An antibody Fv against a cell surface protein of Fusobacterium

The surface that this antibody Fv covers on its target, a cell surface protein from Fusobacterium, is mostly helical and rich in acidic side chains. Aspartates and glutamates lie among aliphatic and aromatic residues, and a loop between helices adds a tryptophan and a valine. All structures and outcomes described here are computed predictions, and none has been tested by experiment.

The target sequence, which may be a single domain of the protein: MMLVFWKVLGAISLFNLLKPNQNDSNLNYEIEELKEKVNYLERDKKRSELKKEIKNLKYNISKIDREIDNWDCGVEAPYFQNLCEEVAQLELKLFKLEHKLEHLDSYY

The starting design: VH: EVQLVESGGGLVQPGGSLRLSCAASGFFILGRIIHWVRQAPGKGLEWVAAIRPVFGEIYYADSVKGRFTISADTSKNTAYLQMNSLRAEDTAVYYCSRGRLFGPFDVWGQGTLVTVSS VL: DIQMTQSPSSLSASVGDRVTITCRASQDINNRLAWYQQKPGKAPKLLIYSATSLQSGVPSRFSGSRSGTDFTLTISSLQPEDFATYYCQQLYSISTTFGQGTKVEIK

Modelled complex:
């Protein structure tokens, strides 16, 4: 993302330097417009990555839930206790990720 | 079949005590959060208490804190609500329900009526 | 405490009508909102979770939407069996709270 930002700014800056009659207010407007586009793209990428992570986490939780729901040994077994603890920790992680995603969506 | 069944409701005088039970079948309460929710006659739903048995985490609404105690016996797959120092405003149908951390209540019992009156 | 303000308190509608019920949270609650249906003498039934997700077994005429702290339950074509009271619930805090309910009566 940052490399794309510099390439775009570099190309626009070079183009404006080669235009003999361009005034500084036009260049400043173009720079601010590009900064807004880059900021939008970075947020969109973060949002997409968070959505993928959340989807994977929901899948992992559902796998452990099926093992818990199909448990056929005693509930005192250490392995069963560990499954229930693991799903509880993953649920907290899911809550935190969904909160982070919401903060990104609030800028739209 | 996933089911919750409440019991132990009845008529009690103010200042009295009752113990409600919430028996689960078709799933293990150790892996879930069990809630109590009450509904006064003709009124809306009010959350009362929650227990997360795997960590022993317990939470209460301010209206019942110090008077009610939620507990669980994972070997019997049953949650309990001990209600002490009962008041007329505690009169309600008491439901137990199942959820995940910050998740919706997807299974509810049929409810048990608690009436607190002189 | 997070307050959930539900409107209207009651409404009457005909079979086939589009019905809209709203719920406003007193603060940001993310998408942590559920909708329930309750018929007289029965326990609540989960309809919508995470603000917009339809619970398994719930008819597709039910839908949920969100705009900021405003949440909406929509019944696209009201059926006779939809006569009930509807509640929203915030699930953002452990001290979960419900809206006061909306009674839907069928003409």
């Amino acid at each position: 993302m940052m490399l794309v930002f510099w390439k775009v700014l570099g190309a626009i800056s070079l183009f404006n330097l080669l235009k003999p009659n361009q005034n500084d207010s036009n260049l400043n407007y173009e720079i601010e417009e590009l900064k807004e586009k880059v900021n939008y793209l970075e947020r969109d990428k973060k949002r997409s990555e968070l959505k993928k992570e959340i989807k994977n986490l929901k899948y992992n939780i559902s796998k452990i839930d099926r093992e818990i729901d199909n448990w056929d040994c005693g509930v005192e077994a250490p392995y069963f206790q560990n499954l229930c603890e693991e799903v509880a920790q993953l649920e907290l992680k899911l809550f935190k990720l969904e909160h982070k995603l919401e903060h990104l969506d609030s800028y739209y | 079949e996933v089911q919750l069944v409440e019991s132990g409701g009845g008529l009690v005088q103010p200042g009295g005590s009752l113990r409600l039970s919430c028996a689960a079948s078709g799933f293990f309460i150790l892996g879930r959060i069990i809630h109590w929710v009450r509904q006064a006659p003709g009124k809306g739903l009010e959350w009362v208490a929650a227990i997360r048995p795997v960590f022993g985490e317990i939470y209460y609404a301010d209206s019942v804190k110090g008077r009610f105690t939620i507990s669980a016996d994972t070997s019997k797959n049953t949650a309990y609500l001990q209600m002490n120092s009962l008041r007329a405003e505690d009169t309600a149908v008491y439901y137990c329900s199942r959820g995940r951390l910050f998740g919706p209540f997807d299974v509810w019992g049929q409810g048990t009526l608690v009436t607190v009156s002189s | 405490d997070i307050q959930m303000t539900q409107s209207p308190s009651s409404l009457s509608a005909s079979v086939g009508d589009r019905v809209t019920i709203t719920c406003r949270a007193s603060q940001d609650i993310n998408n942590r909102l559920a909708w329930y249906q309750q018929k007289p003498g029965k326990a609540p039934k989960l309809l919508i979770y995470s603000a917009t997700s339809l619970q398994s077994g719930v008819p597709s005429r039910f839908s949920g939407s969100r705009s900021g702290t405003d949440f909406t339950l929509t019944i696209s074509s009201l059926q006779p069996e939809d006569f009930a009271t509807y509640y929203c619930q915030q699930l953002y805090s452990i001290s979960t709270t419900f809206g006061q309910g909306t009674k839907v009566e069928i003409k």

Binder residues are marked HC for the heavy chain or LC for the light chain, and unmarked residues belong to the target. Numbering is sequential along each chain and follows no antibody scheme.

At the start, CDR-H1 lies against Trp71, Val75, Phe80 and Cys84, and CDR-H2 follows the helix from Cys84 to Glu91. CDR-H3 reaches Asp65, Glu91, Leu92 and Phe95, while the light chain covers the stretch from Phe95 to Glu102. Each mutant is made from the best design so far and compared with it.

With HC phenylalanine 28 to tyrosine and HC phenylalanine 102 to asparagine in place, predicted binding rises. In CDR-H1, HC Tyr28 keeps the ring contacts with Trp71, Val75 and Phe80 and adds a hydrogen bond to the backbone of Trp71. In CDR-H3, HC Asn102 rests against Phe95, as the phenylalanine did. The new bond is a plausible cause, but neither mutation is tested alone. Both are carried forward.

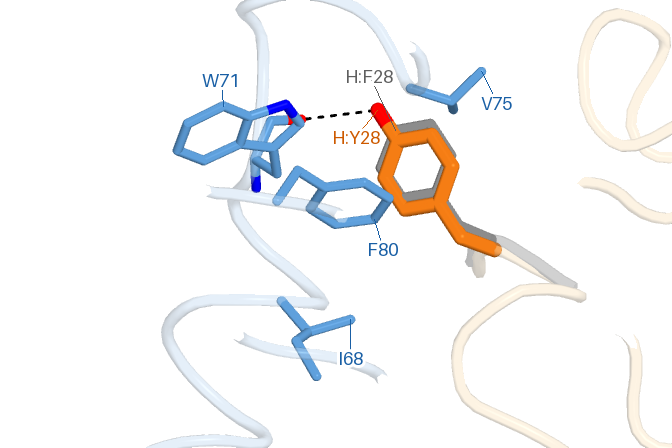
HC phenylalanine 28 to tyrosine, with the old side chain gray, the new one orange, and target residues Ile68, Trp71, Val75 and Phe80 blue. Here and below, any dashes link polar atoms that lie close in one sampled model; the text counts only contacts that most of the models share.

By the model's reckoning, the HC arginine 100 to valine mutant is a far weaker binder than the best design so far. The arginine, in CDR-H3, forms salt bridges with Asp65 and Glu91. Valine has neither the charge nor the reach to do so, which probably explains why the mutant cannot be placed reliably on the target.

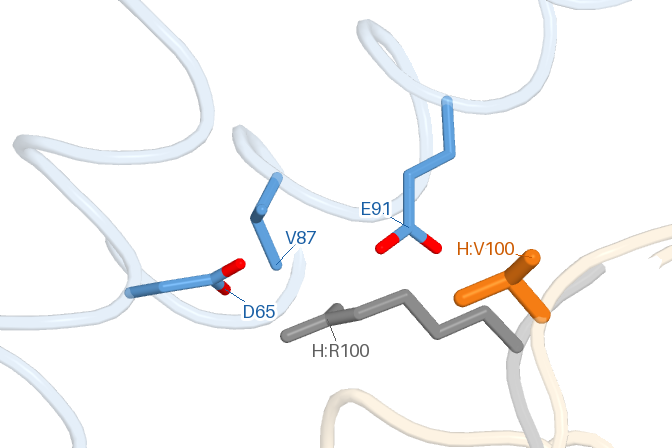
HC arginine 100 to valine, with Asp65, Val87 and Glu91.

After HC leucine 101 to isoleucine, computed binding deteriorates. Either isomer at this CDR-H3 position touches Glu91 and Leu92, but in the mutant HC Arg52 loses its contact with Ala88 and its salt bridge to Glu91. Branching nearer the backbone may disturb the fit of neighbouring groups.

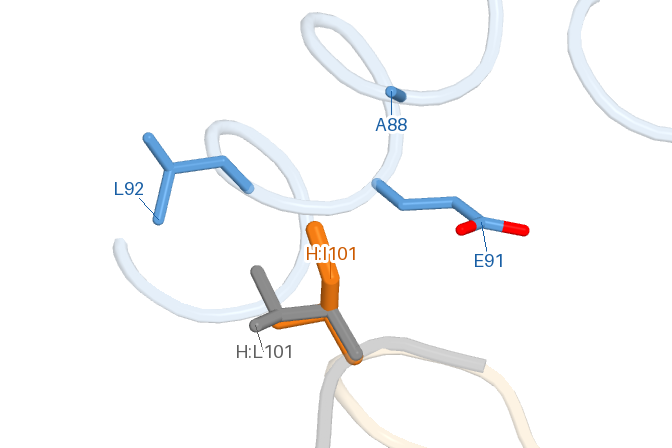
HC leucine 101 to isoleucine, with Ala88, Glu91 and Leu92.

The modelled interaction between the target and the HC arginine 52 to lysine mutant suffers. From CDR-H2, the arginine lies against Ala88, hydrogen bonds to its backbone and pairs with Glu91. Lysine keeps the charge but makes no lasting contact, so the longer, forked arginine side chain seems to matter. A new contact between HC Phe55 and Gln89 does not compensate.

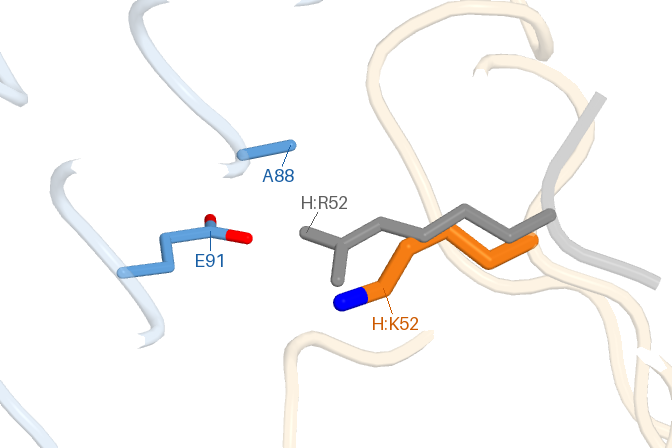
HC arginine 52 to lysine, with Ala88 and Glu91.

With HC tyrosine 28 to alanine and LC tyrosine 92 to leucine applied, binding is expected to be greatly reduced. No dependable arrangement of the complex emerges. Alanine removes the ring that covers Trp71, Val75 and Phe80, whereas LC Tyr92, in CDR-L3, only grazes Phe95 and His99 beforehand. The heavy chain loss is the likelier cause, though the effects cannot be separated.

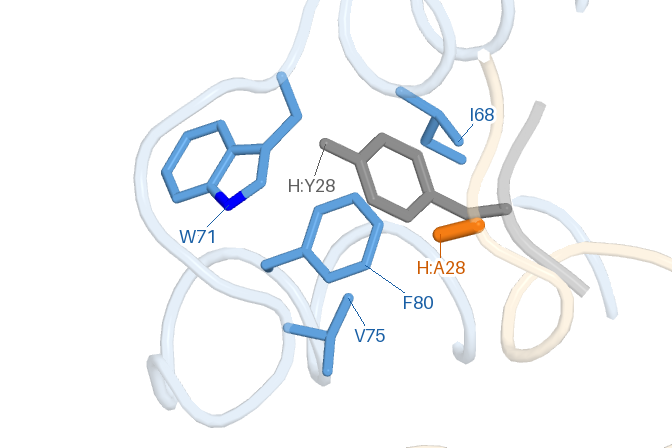
HC tyrosine 28 to alanine, with Ile68, Trp71, Val75 and Phe80.

The binder is altered by HC phenylalanine 55 to tyrosine, and its predicted grip stays about as it was. This CDR-H2 ring still lies on Glu85 and Ala88, and now hydrogen bonds to Gln89 and the backbone of Glu85. Such bonds may only repay the cost of taking polar groups out of water. The mutation is not kept.

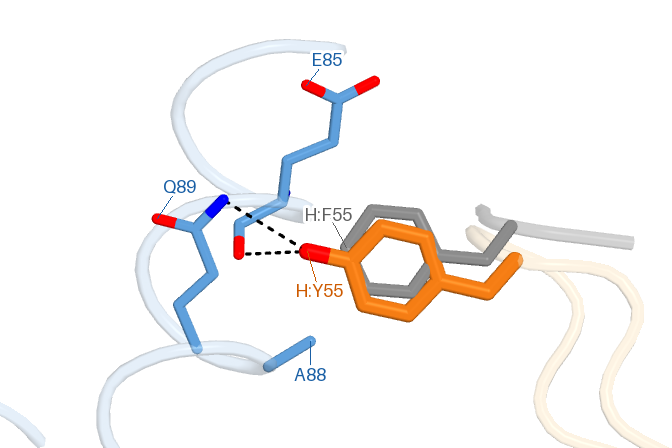
HC phenylalanine 55 to tyrosine, with Glu85, Ala88 and Gln89.

With HC arginine 100 to lysine in place, computed binding rises. Lysine preserves the salt bridges to Asp65 and Glu91 and fits more closely against Asp65, suggesting that a compact charged tip suits this spot. Elsewhere, HC Leu30 gains contact with Val75 and HC Phe55 with Gln89, HC Tyr28 trades its hydrogen bond to Trp71 for contact with Gly74, and LC Asn30 leaves Glu102. This mutant becomes the best design so far.

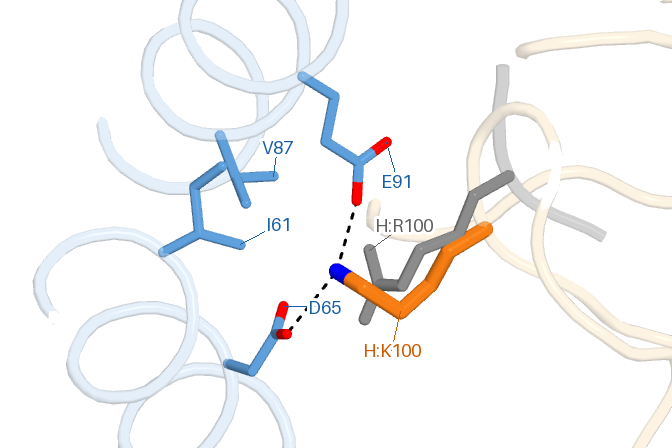
HC arginine 100 to lysine, with Ile61, Asp65, Val87 and Glu91.

The model judges the mutant combining HC tyrosine 28 to phenylalanine and HC asparagine 102 to phenylalanine a weaker binder than the best design so far. HC Phe28 keeps the nonpolar contacts with Trp71, Val75 and Phe80 but lacks the tyrosine's hydrogen bond, now made to the backbone of Gly74. HC residue 102 meets Phe95 either way, and HC Arg32 loses a salt bridge to Asp65. The reversal supports the earlier pair of mutations without showing which matters more.

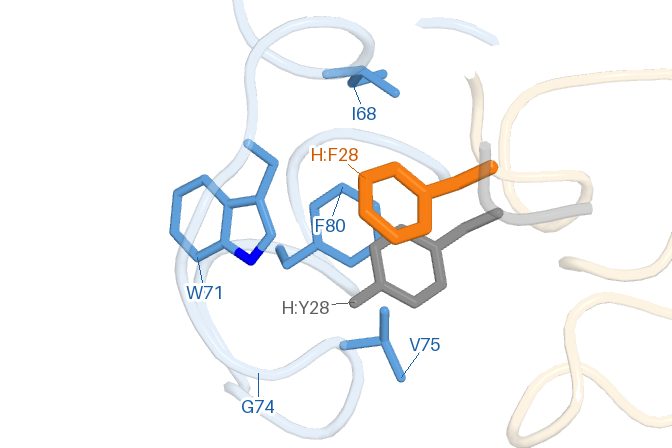
HC tyrosine 28 to phenylalanine, with Trp71, Gly74, Val75 and Phe80.

After HC leucine 30 to glutamine, predicted binding remains comparable. The CDR-H1 leucine touches Val75, Phe80, Gln81 and Cys84, and glutamine retains only Phe80 and Cys84, while HC Tyr28 regains its bond to Trp71. A polar side chain of sufficient length appears to be tolerated, but the leucine stays.

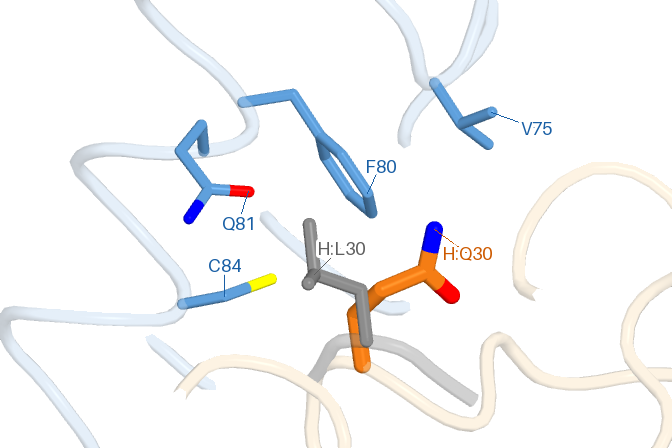
HC leucine 30 to glutamine, with Val75, Phe80, Gln81 and Cys84.

The computed interaction of the target with the HC arginine 52 to glycine mutant suffers badly. The contact with Ala88 and the salt bridge to Glu91 vanish, as does a hydrogen bond from the HC Leu101 backbone to Glu91. Glycine may cost more than lysine did because it also removes charge and bulk and makes the loop more flexible.

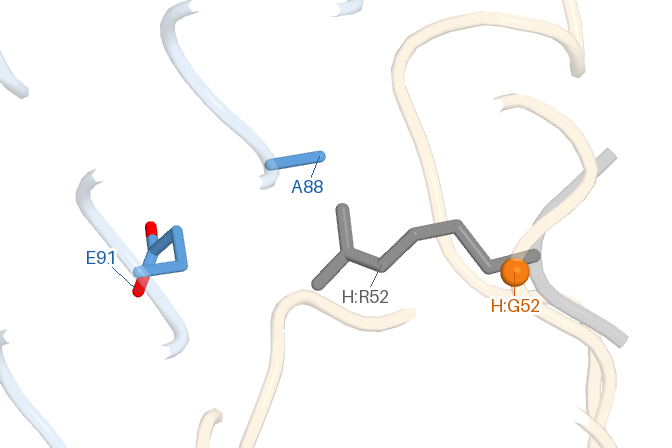
HC arginine 52 to glycine, with Ala88 and Glu91.

With HC leucine 30 to valine and HC phenylalanine 55 to leucine applied, modelled binding is sharply reduced. HC Val30 holds on to Phe80 but gives up Val75, Gln81 and Cys84, and HC Leu55 keeps Ala88 but gives up Glu85 and Gln89. The HC Leu101 backbone also loses its bond to Glu91. Thinner coverage of the helix is a likely reason, with the share of each mutation unknown.

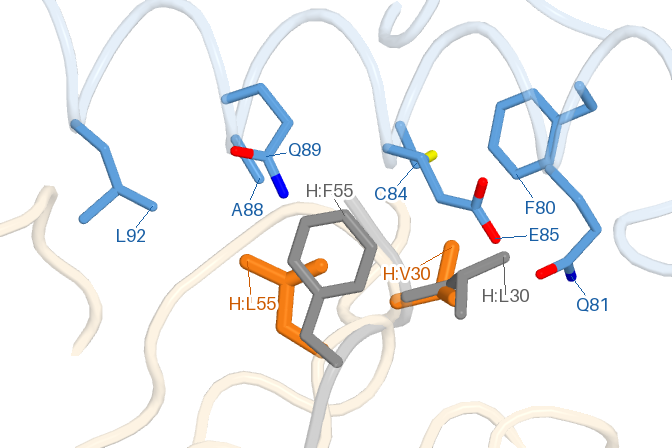
HC leucine 30 to valine and HC phenylalanine 55 to leucine, with Phe80, Gln81, Cys84, Glu85, Ala88 and Gln89.

The binder is altered by HC glycine 31 to lysine, and its expected grip is much loosened. The glycine, in CDR-H1, just brushes Ile68, Cys84 and Val87, and with lysine there the model finds no convincing binding mode. Although the target is acidic, this nonpolar spot probably has no room for a long, charged side chain.

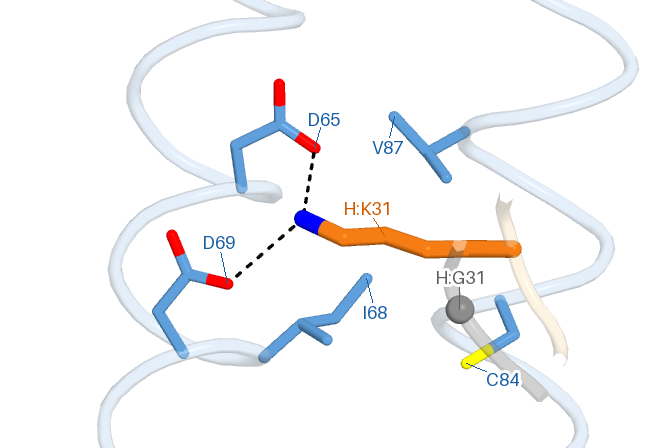
HC glycine 31 to lysine, with Asp65, Ile68, Asp69, Cys84 and Val87.

With HC leucine 101 to phenylalanine in place, predicted binding stays about level. The leucine at this stage touches Glu91 and bonds to it through the main chain. Phenylalanine spreads onto Leu92 and Phe95 as well but lacks that bond, so gain and loss may cancel. It is not adopted.

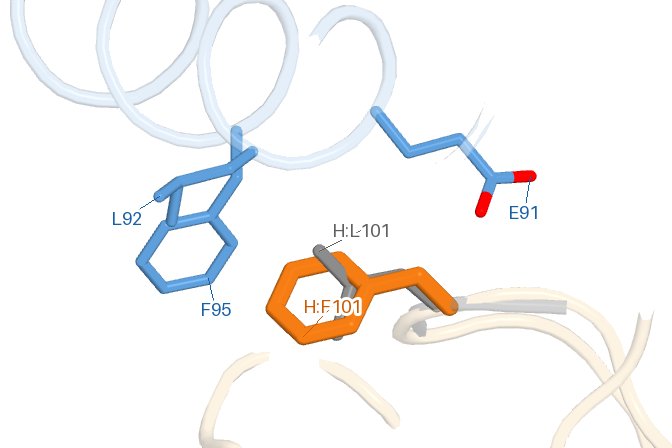
HC leucine 101 to phenylalanine, with Glu91, Leu92 and Phe95.

By the model's estimate, the mutant with HC leucine 101 to methionine and LC aspartate 28 to glutamate binds about as well as the best design so far. Methionine keeps the backbone bond to Glu91 and extends to Leu92 and Phe95. In CDR-L1, LC Asp28 sits near the like charge of Glu102, whereas LC Glu28 has no persistent contact. Both changes look helpful, so the contacts do not explain the level result. Neither is kept.

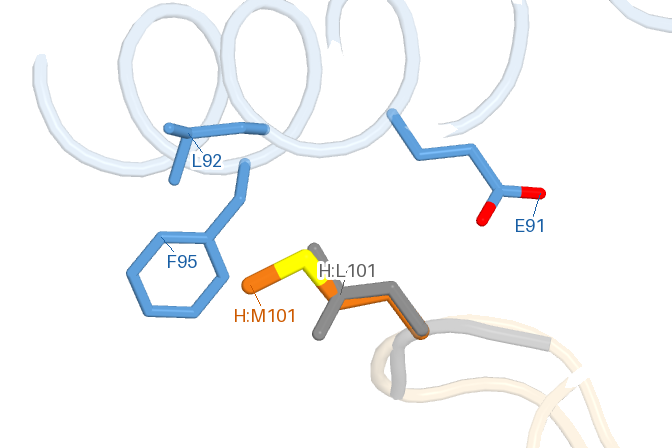
HC leucine 101 to methionine, with Glu91, Leu92 and Phe95.

After HC valine 54 to leucine, computed binding deteriorates steeply. Both side chains meet Cys84 and Glu85 from CDR-H2, but in the mutant HC Arg52 loses Ala88 and Glu91, and HC Leu30 loses Cys84. The extra bulk may prop these neighbours away from the helix. Gains elsewhere, including a salt bridge from HC Arg98 to Asp69, do not make up for it.

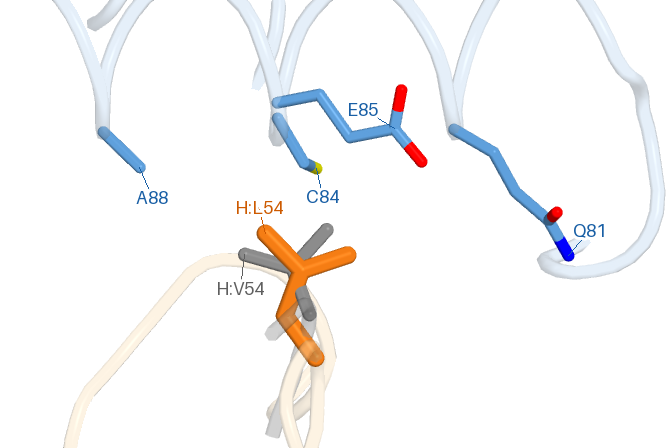
HC valine 54 to leucine, with Gln81, Cys84, Glu85 and Ala88.

The predicted interaction between the target and the LC arginine 32 to tyrosine mutant benefits. The CDR-L1 arginine offers only a salt bridge to Glu98, while tyrosine hydrogen bonds to that glutamate and lays its ring against both it and Phe95. Nearby, LC Asn30 engages Glu102 and the backbone of Glu98, and framework residue LC Arg66 pairs with Glu102. Better seating of the light chain seems to outweigh lost heavy chain contacts with Asp65 and Gly74. The mutation is carried forward.

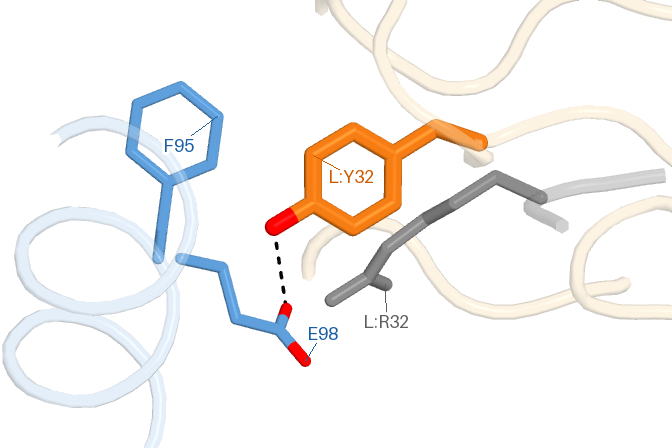
LC arginine 32 to tyrosine, with Phe95 and Glu98.

With HC lysine 100 to tyrosine applied, binding is expected to be much reduced. The salt bridges from this position to Asp65 and Glu91 give way to a glancing contact with Glu91, and HC Arg32 pairing with Asp65 does not rescue the mutant. As with valine, the missing positive charge is the probable cause.

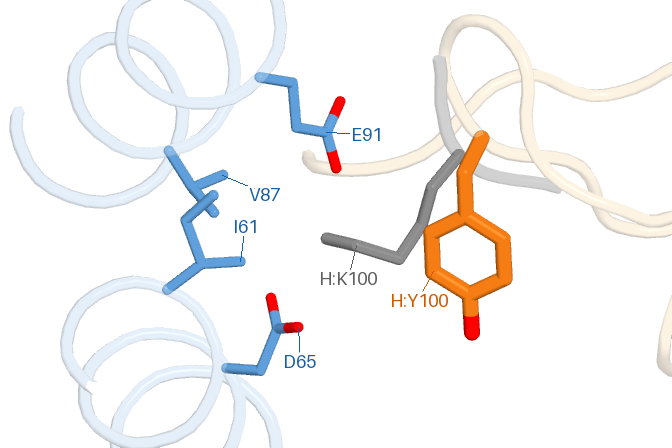
HC lysine 100 to tyrosine, with Ile61, Asp65, Val87 and Glu91.

The binder is altered by LC tyrosine 32 to tryptophan, and its modelled grip loosens. The larger ring covers Phe95 and Glu98 and reaches His99, but the hydrogen bond to Glu98 is gone. LC Asn30 also loses its bond to the Glu98 backbone, and LC Tyr92 its contact with Phe95. Added surface apparently cannot replace a well-placed hydroxyl.

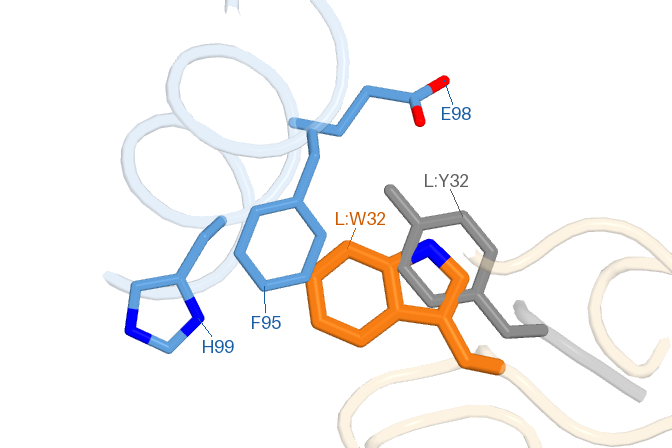
LC tyrosine 32 to tryptophan, with Phe95, Glu98 and His99.

The best design overall combines HC phenylalanine 28 to tyrosine, HC arginine 100 to lysine, HC phenylalanine 102 to asparagine and LC arginine 32 to tyrosine. It is predicted to bind far better than the starting design, with moderate confidence in the modelled interface.

Its sequence: VH: EVQLVESGGGLVQPGGSLRLSCAASGFYILGRIIHWVRQAPGKGLEWVAAIRPVFGEIYYADSVKGRFTISADTSKNTAYLQMNSLRAEDTAVYYCSRGKLNGPFDVWGQGTLVTVSS VL: DIQMTQSPSSLSASVGDRVTITCRASQDINNYLAWYQQKPGKAPKLLIYSATSLQSGVPSRFSGSRSGTDFTLTISSLQPEDFATYYCQQLYSISTTFGQGTKVEIK

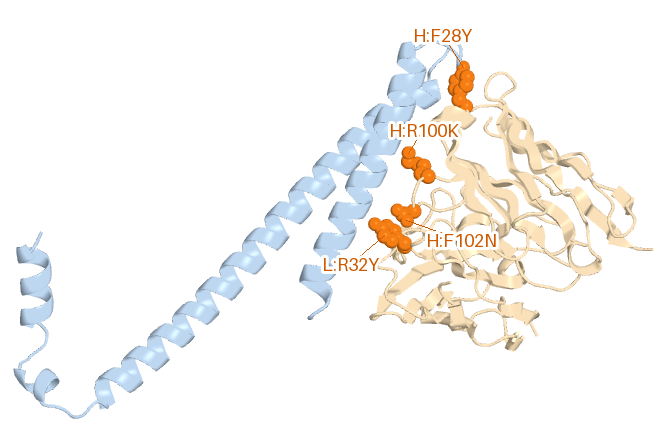
The whole final complex, with the target pale blue, the binder pale orange, and side chains that differ from the start as orange spheres.

Against this target, the predictions favor positive charges placed precisely around Glu91. HC position 100 needs a cation that spans Asp65 and Glu91, preferably lysine, whereas HC position 52 does best with arginine. They also favor aromatic rings that can hydrogen bond at both ends of the site: LC Tyr32 against Phe95 and Glu98, and HC Tyr28 against Trp71, Val75 and Phe80, although the advantage of the latter is seen only together with HC Asn102.

There is some predicted latitude at HC position 30 (leucine or glutamine), HC position 55 (phenylalanine or tyrosine) and HC position 101 (leucine, phenylalanine or probably methionine), where extra contacts bring no clear gain. The predictions argue against removing the charge at HC position 52 or 100, enlarging HC Gly31 or HC Val54, shrinking HC Leu30 and HC Phe55 together, or stripping the rings from HC Tyr28 and LC Tyr92 together. They likewise disfavor isoleucine at HC position 101 and tryptophan at LC position 32, seemingly conservative mutations that keep their own packing while their neighbours lose hold of the target.